Biochemist: The target is a bacterial tetratricopeptide repeat-containing protein: MKEEEYISEIKKRWPKHHESVEPTRETMDITLEALDKYPKSEKLWIIRGDLLQLVDYDDGLEINESEKCYRKAIAINPRSTEAYNELAHFLDVVMANPRKAKQYFEKVRLLKNA

The starting design is a 92-residue minibinder: MNLRAGIEKLLNIRLKAAKEGKPVDNEEEDAAMIGVAEKVYDALKDSGPNLKQVAVDEVKKMIEEAEGLEKEILEKIVFDTKVGFFMYQRIR

In silico complex, binder last:
């Protein structure tokens, strides 16, 4: 299955607004299968990071995995405005660390102005 | 400090809609979901990481205390709390 087909399949399975249904384990496993085949896809890493914020597998331990996904996307593409923005928002609110988030928000601003 | 304030507001909006046999207004529901995250953040931003899980755990405690329709609605609010944090991040 091509990278864009994985992205499309995952997006079809994305929780619908107001349905109150968390991503299934099957959906999360599809993200792992996709990243096994396309380990250098910044988009797939960001998608998995976002989905991990919406599941409740291990009483919140998944937040560490979400952060790792965003940092992996940055390692693949150090100019990914989207990955820096997702990491910054995550650090700001979920991790309650606006000081640490500030550097990544600034990186987003610099990249948008370049 | 009331960790449940935003959760109670969202719960009450849904209880009212159920009693009236009407769907919840999408904009009112979105604002209430964001409000869960906002109120938890304002109350606990200095308490350390993973404020989302603190909010989720509080909803889970409310579920253990609840019965019937209230319990059913609270079970859906577990996920909606996570969505509320996801939305709040983007507007903060």

Where do they meet?

Structural biologist: The site spans the target's loop from P15 to P23, a stretch containing acidic D50 and D56, and a hydrophobic patch at V93 and V94. The binder's fourth helix supplies much of the contact. All structures and binding outcomes here are computed, and none is measured.

Biochemist: What does L51D do? Binder L51, in helix 3, rests against target A96 and makes a backbone hydrogen bond with V94.

Structural biologist: The design ranks far lower, and no reliable pose emerges. A charge is probably costly beside this hydrophobic patch.

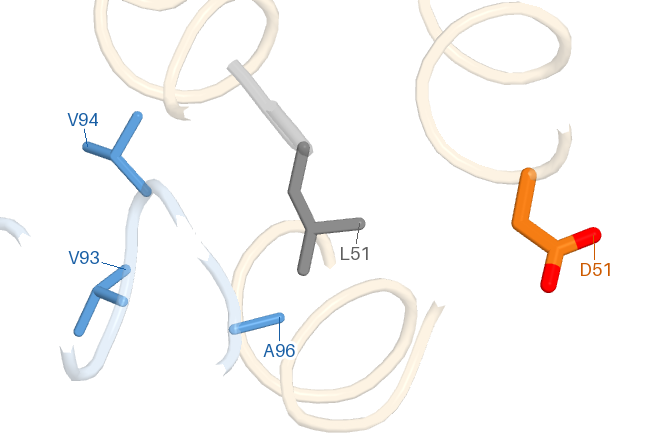
L51D is overlaid on the earlier pose near target V93, V94 and A96, with the old side chain gray, the new orange and target residues blue. These views use one predicted model apiece and draw its polar contacts as dashes; the text counts only contacts that most of the models share.

Biochemist: And R90K, in helix 4, where arginine forms a salt bridge with target E86?

Structural biologist: Predicted affinity is about unchanged. Lysine keeps the bridge, so either positive group seems to serve. R90 stays.

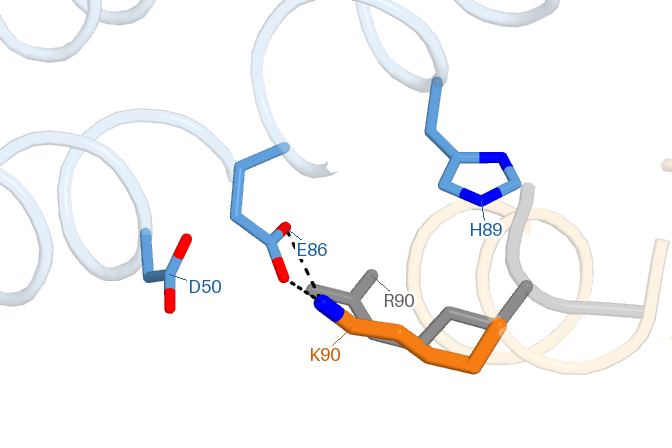
R90K is shown with target D50, E86 and H89.

Biochemist: Nearby, binder Y88 leans on target V93. How does Y88W fare?

Structural biologist: It ranks lower. Tryptophan still touches V93, while binder E29 loses its packing against target H18. The local contacts don't explain the drop.

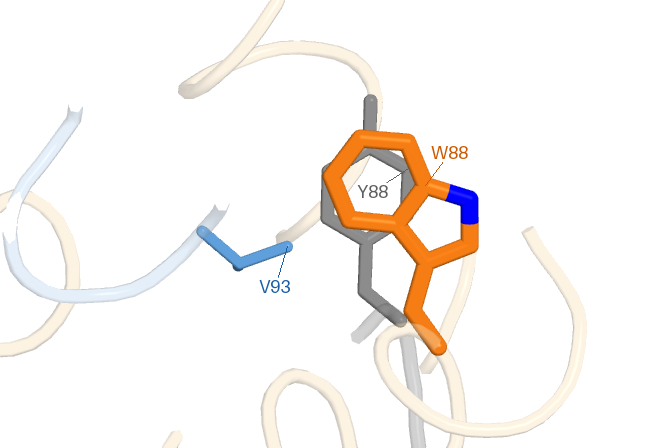
Y88W appears beside target V93.

Biochemist: What about N26L, in helix 2, where asparagine lies against target H18?

Structural biologist: It ranks about the same and is not kept. Leucine also meets H18, suggesting that this contact needs no amide.

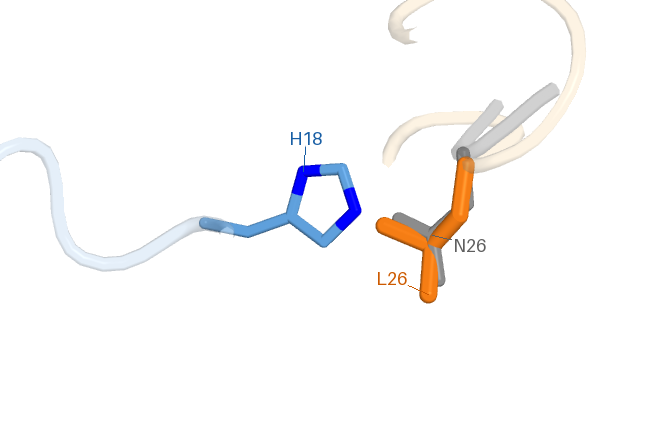
N26L is drawn with target H18.

Biochemist: P49L changes a loop proline that contacts target M95. What happens?

Structural biologist: The modelled interaction gets much stronger, making this the running best. Leucine only grazes target V94, M95 and A96. However, binder G48 gains a backbone hydrogen bond to A96 and binder Y41 meets target D92, while binder N50 loses its backbone bond to V94. Removing proline's constraint may let the loop settle more favorably.

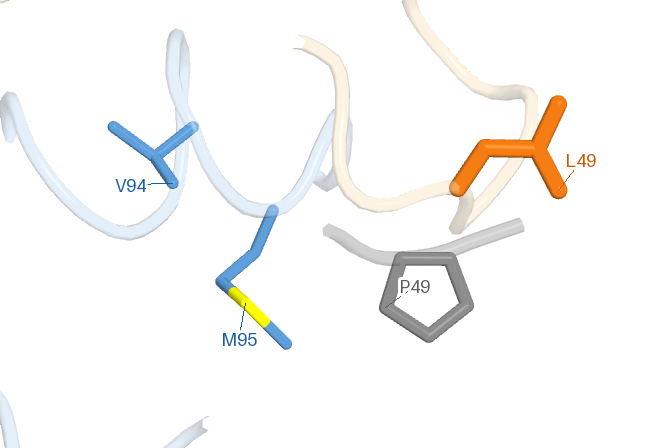
P49L is shown with target V94 and M95.

Biochemist: On that background, the binder's Q53, in helix 3, has no stable target contact. What of Q53F?

Structural biologist: It ranks far lower, with no dependable placement on the target. The contacts offer no explanation, though a bulky ring might crowd the interface.

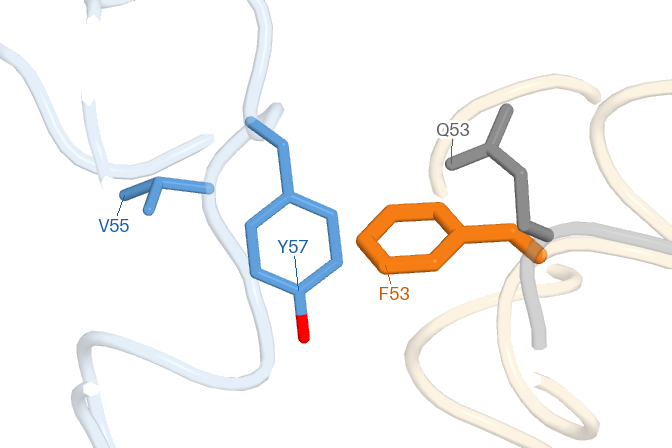
Q53F is overlaid on the earlier pose near target V55 and Y57.

Biochemist: Binder Q89, in helix 4, hydrogen-bonds to target Q53, touches H89 and V93, and has a backbone bond to H89. What does Q89N do?

Structural biologist: It is expected to reduce affinity sharply. Asparagine keeps the H89 contacts but loses target Q53 and V93. One methylene shorter, it apparently cannot reach them.

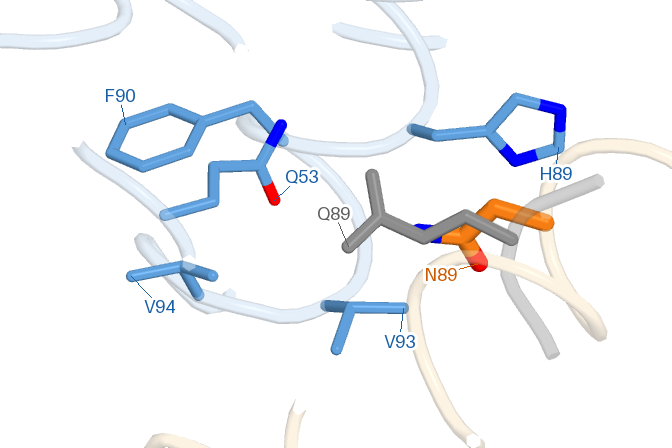
Q89N appears with target Q53, H89 and V93.

Biochemist: How about F86K? That helix 4 phenylalanine sits against target D50, Q53 and L54.

Structural biologist: It ranks higher and joins P49L in the running best. Lysine forms salt bridges with target D50 and E86 and still touches Q53. Binder N50 and Q53 also gain hydrogen bonds to the backbone of target G60. A positive charge probably suits these acidic neighbors better than a nonpolar ring.

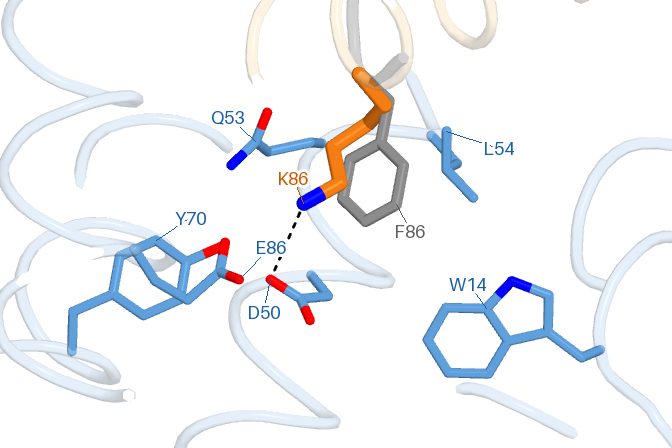
F86K is shown with target D50, Q53, L54 and E86.

Biochemist: In helix 2, binder E29 touches and hydrogen-bonds to target H18. What follows from E29L?

Structural biologist: This substitution is expected to enhance affinity and is carried forward too. Leucine hardly reaches H18, but binder R14 bonds to the backbone of target H17, and binder D30 and M33 settle against H18 and H17, respectively. Binder N50, K52 and Q53 lose some contacts. The benefit may come indirectly, from a better fit around the histidines.

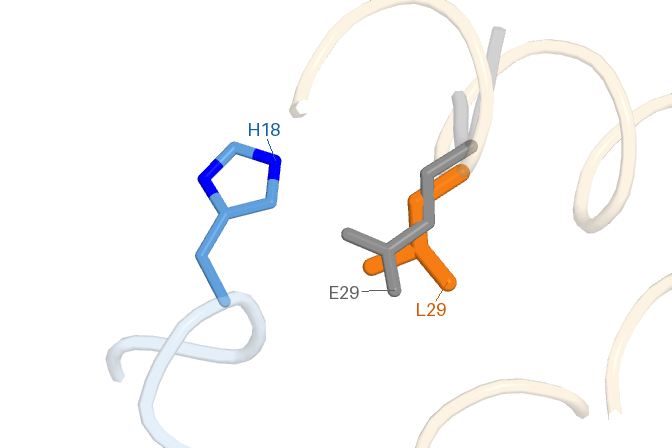
E29L appears beside target H18.

Biochemist: And V78I, in helix 4, where valine just brushes target D56?

Structural biologist: The ranking hardly moves, so valine stays. Isoleucine makes no lasting contact, so its extra carbon probably adds little.

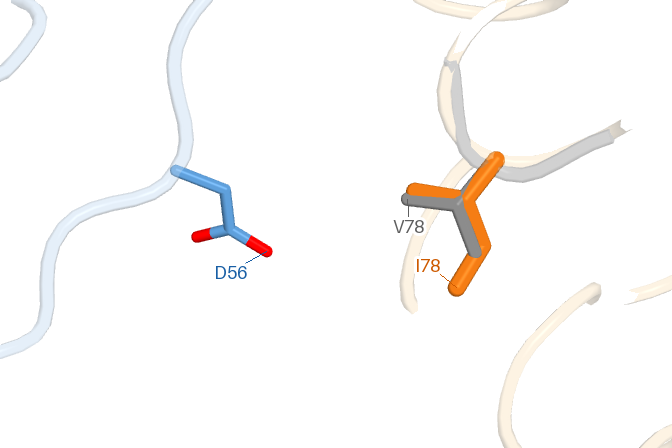
V78I is drawn with target D56.

Biochemist: Binder K52, in helix 3, hydrogen-bonds to the backbone of target Q53. What about K52R?

Structural biologist: Predicted affinity stays level, and lysine is retained. Arginine keeps that bond and adds another to target V55's backbone, plus a salt bridge with E62. The cost of shedding water may offset these gains.

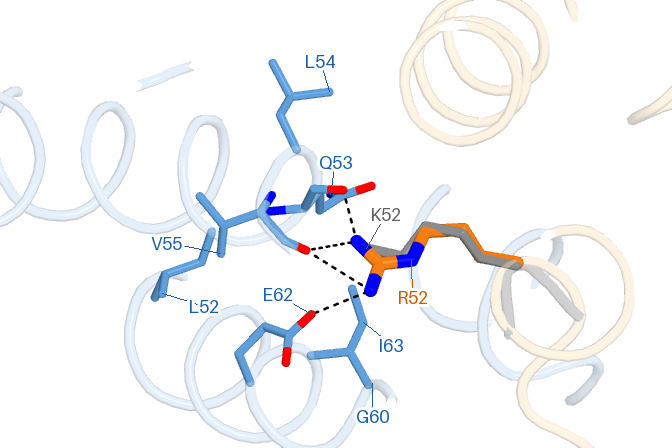
K52R is shown with target Q53, V55 and E62.

Biochemist: Binder K86 now bridges target D50 and E86. How does K86R compare?

Structural biologist: It ranks about equally, leaving K86 in place. Arginine holds both bridges and touches target Q53 and L54, while binder N26 gains a hydrogen bond to target H18. The shared charge seems to be what matters.

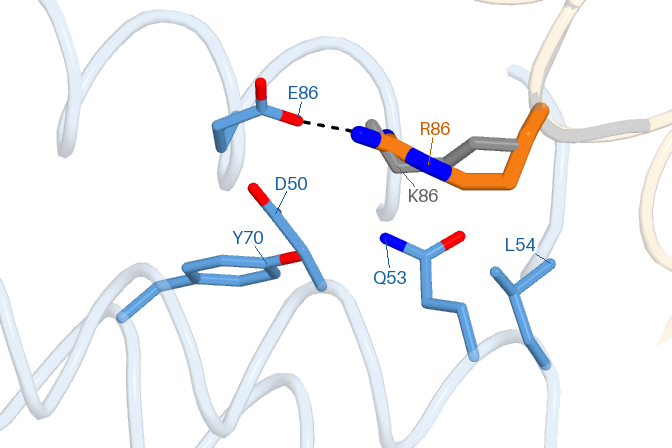
K86R appears with target D50, Q53, L54 and E86.

Biochemist: And K86H, replacing the same bridging lysine?

Structural biologist: The modelled interaction gets much weaker. Histidine only skims target D50, Q53 and L54, and both bridges vanish, although binder K52 gains contact with target V94. Shorter and mostly neutral, histidine likely lacks both reach and charge.

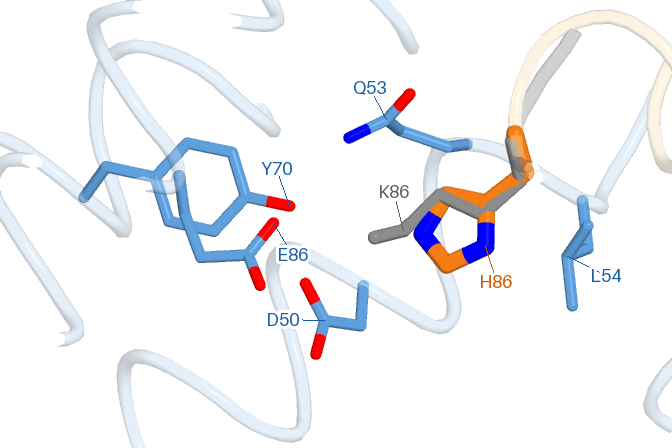
K86H is drawn with target D50, Q53, L54 and E86.

Biochemist: What does Y88I do to the binder, replacing the tyrosine against target V93?

Structural biologist: It is expected to reduce affinity. Isoleucine still meets V93, and binder L29 gains contact with target H18. Simply offering V93 a hydrophobic partner appears insufficient.

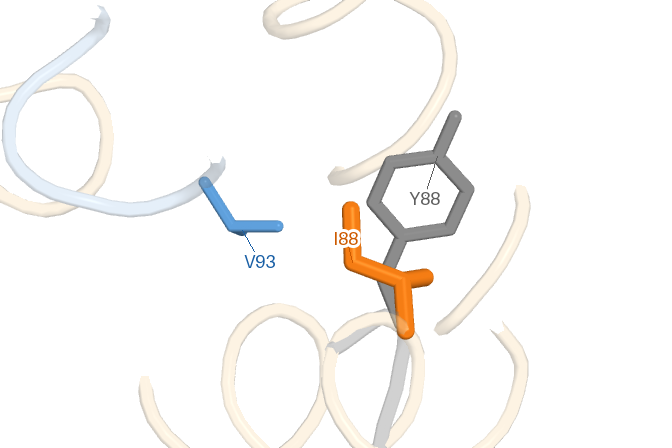
Y88I is shown beside target V93.

Biochemist: D80R reverses a helix 4 charge that lightly touches target H17. What is the result?

Structural biologist: The design ranks lower. Arginine contacts target H18 and hydrogen-bonds to the backbones of H17, H18 and S20. But binder R14 and M33 lose H17, and binder K76 loses S20. The long side chain may displace a better arrangement.

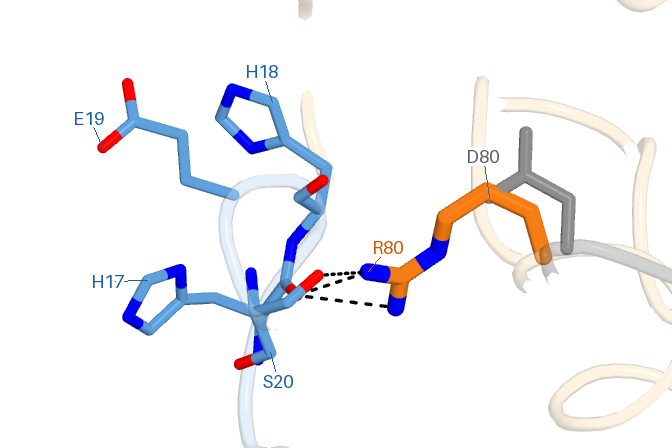
D80R appears with target H17, H18, E19 and S20.

Biochemist: And K60R, in helix 3, where lysine pairs with target D56?

Structural biologist: The modelled interaction is about as strong, so K60 stays. The salt bridge persists, and binder K52 gains a bond to target V55's backbone. Either cation seems adequate.

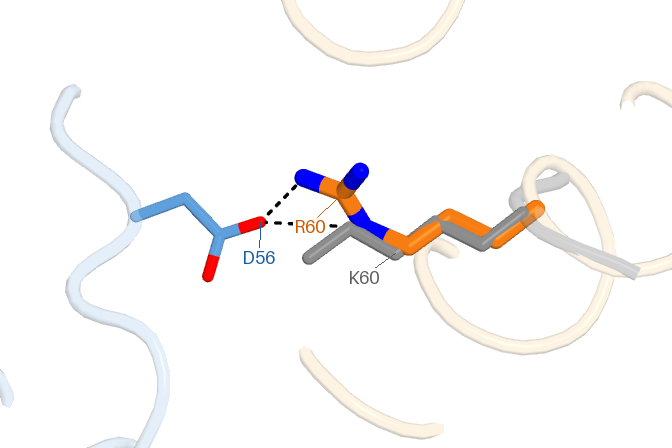
K60R is drawn with target D56.

Biochemist: How does Y88V fare, at the tyrosine resting on target V93?

Structural biologist: It ranks lower. Valine keeps that contact. Binder L29 and F79 pick up target H18 and S20, respectively, while binder R14 and M33 lose target H17. Since tryptophan and isoleucine also fall short, tyrosine's particular shape or hydroxyl may matter.

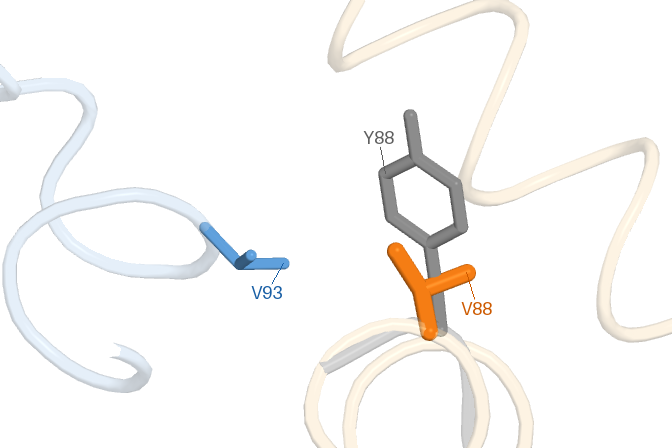
Y88V appears beside target V93.

Biochemist: Binder F79, in helix 4, nestles among target P15, H17, V21, E22 and P23. What about F79R?

Structural biologist: It is expected to reduce affinity greatly. Arginine touches target S20, V21 and E22 but loses H17 and both prolines. Binder R14 loses its bond to H17, and binder D30 gives up target H18 while gaining packing against H17. A flat, nonpolar ring probably fits this loop better than a flexible, charged chain.

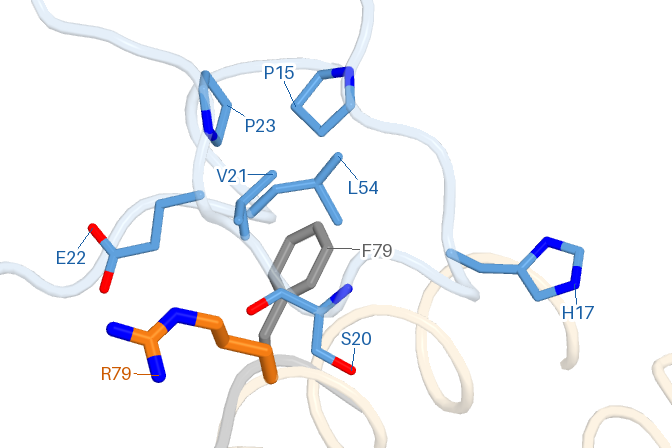
F79R is shown with target P15, H17, S20, V21, E22 and P23.

Biochemist: Which design comes out best overall?

Structural biologist: P49L+F86K+E29L, which ranks far higher than the start and has a confidently predicted interface: MNLRAGIEKLLNIRLKAAKEGKPVDNEELDAAMIGVAEKVYDALKDSGLNLKQVAVDEVKKMIEEAEGLEKEILEKIVFDTKVGFKMYQRIR

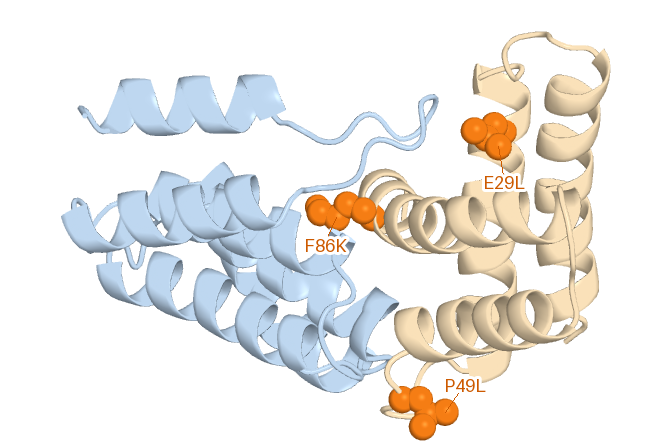
The final complex shows the target in pale blue, the binder in pale orange and the substituted side chains as orange spheres.

Biochemist: So what does this target want from a binder?

Structural biologist: Along binder helix 4, the predictions favor phenylalanine at 79 against the target's proline-containing loop, lysine or arginine at 86 between target D50 and E86, tyrosine at 88 on target V93, and glutamine at 89 to reach target Q53. Either lysine or arginine serves at binder positions 52, 60 and 90.

They also favor leucine at binder position 51, by the hydrophobic patch, and at 29 and 49, where it seems to help neighboring residues make contact. In the binder, they argue against aspartate at 51, phenylalanine at 53, arginine at 79 or 80, histidine at 86 and a shorter amide at 89. Extra hydrogen bonds alone do not ensure higher predicted affinity, especially when existing contacts are lost.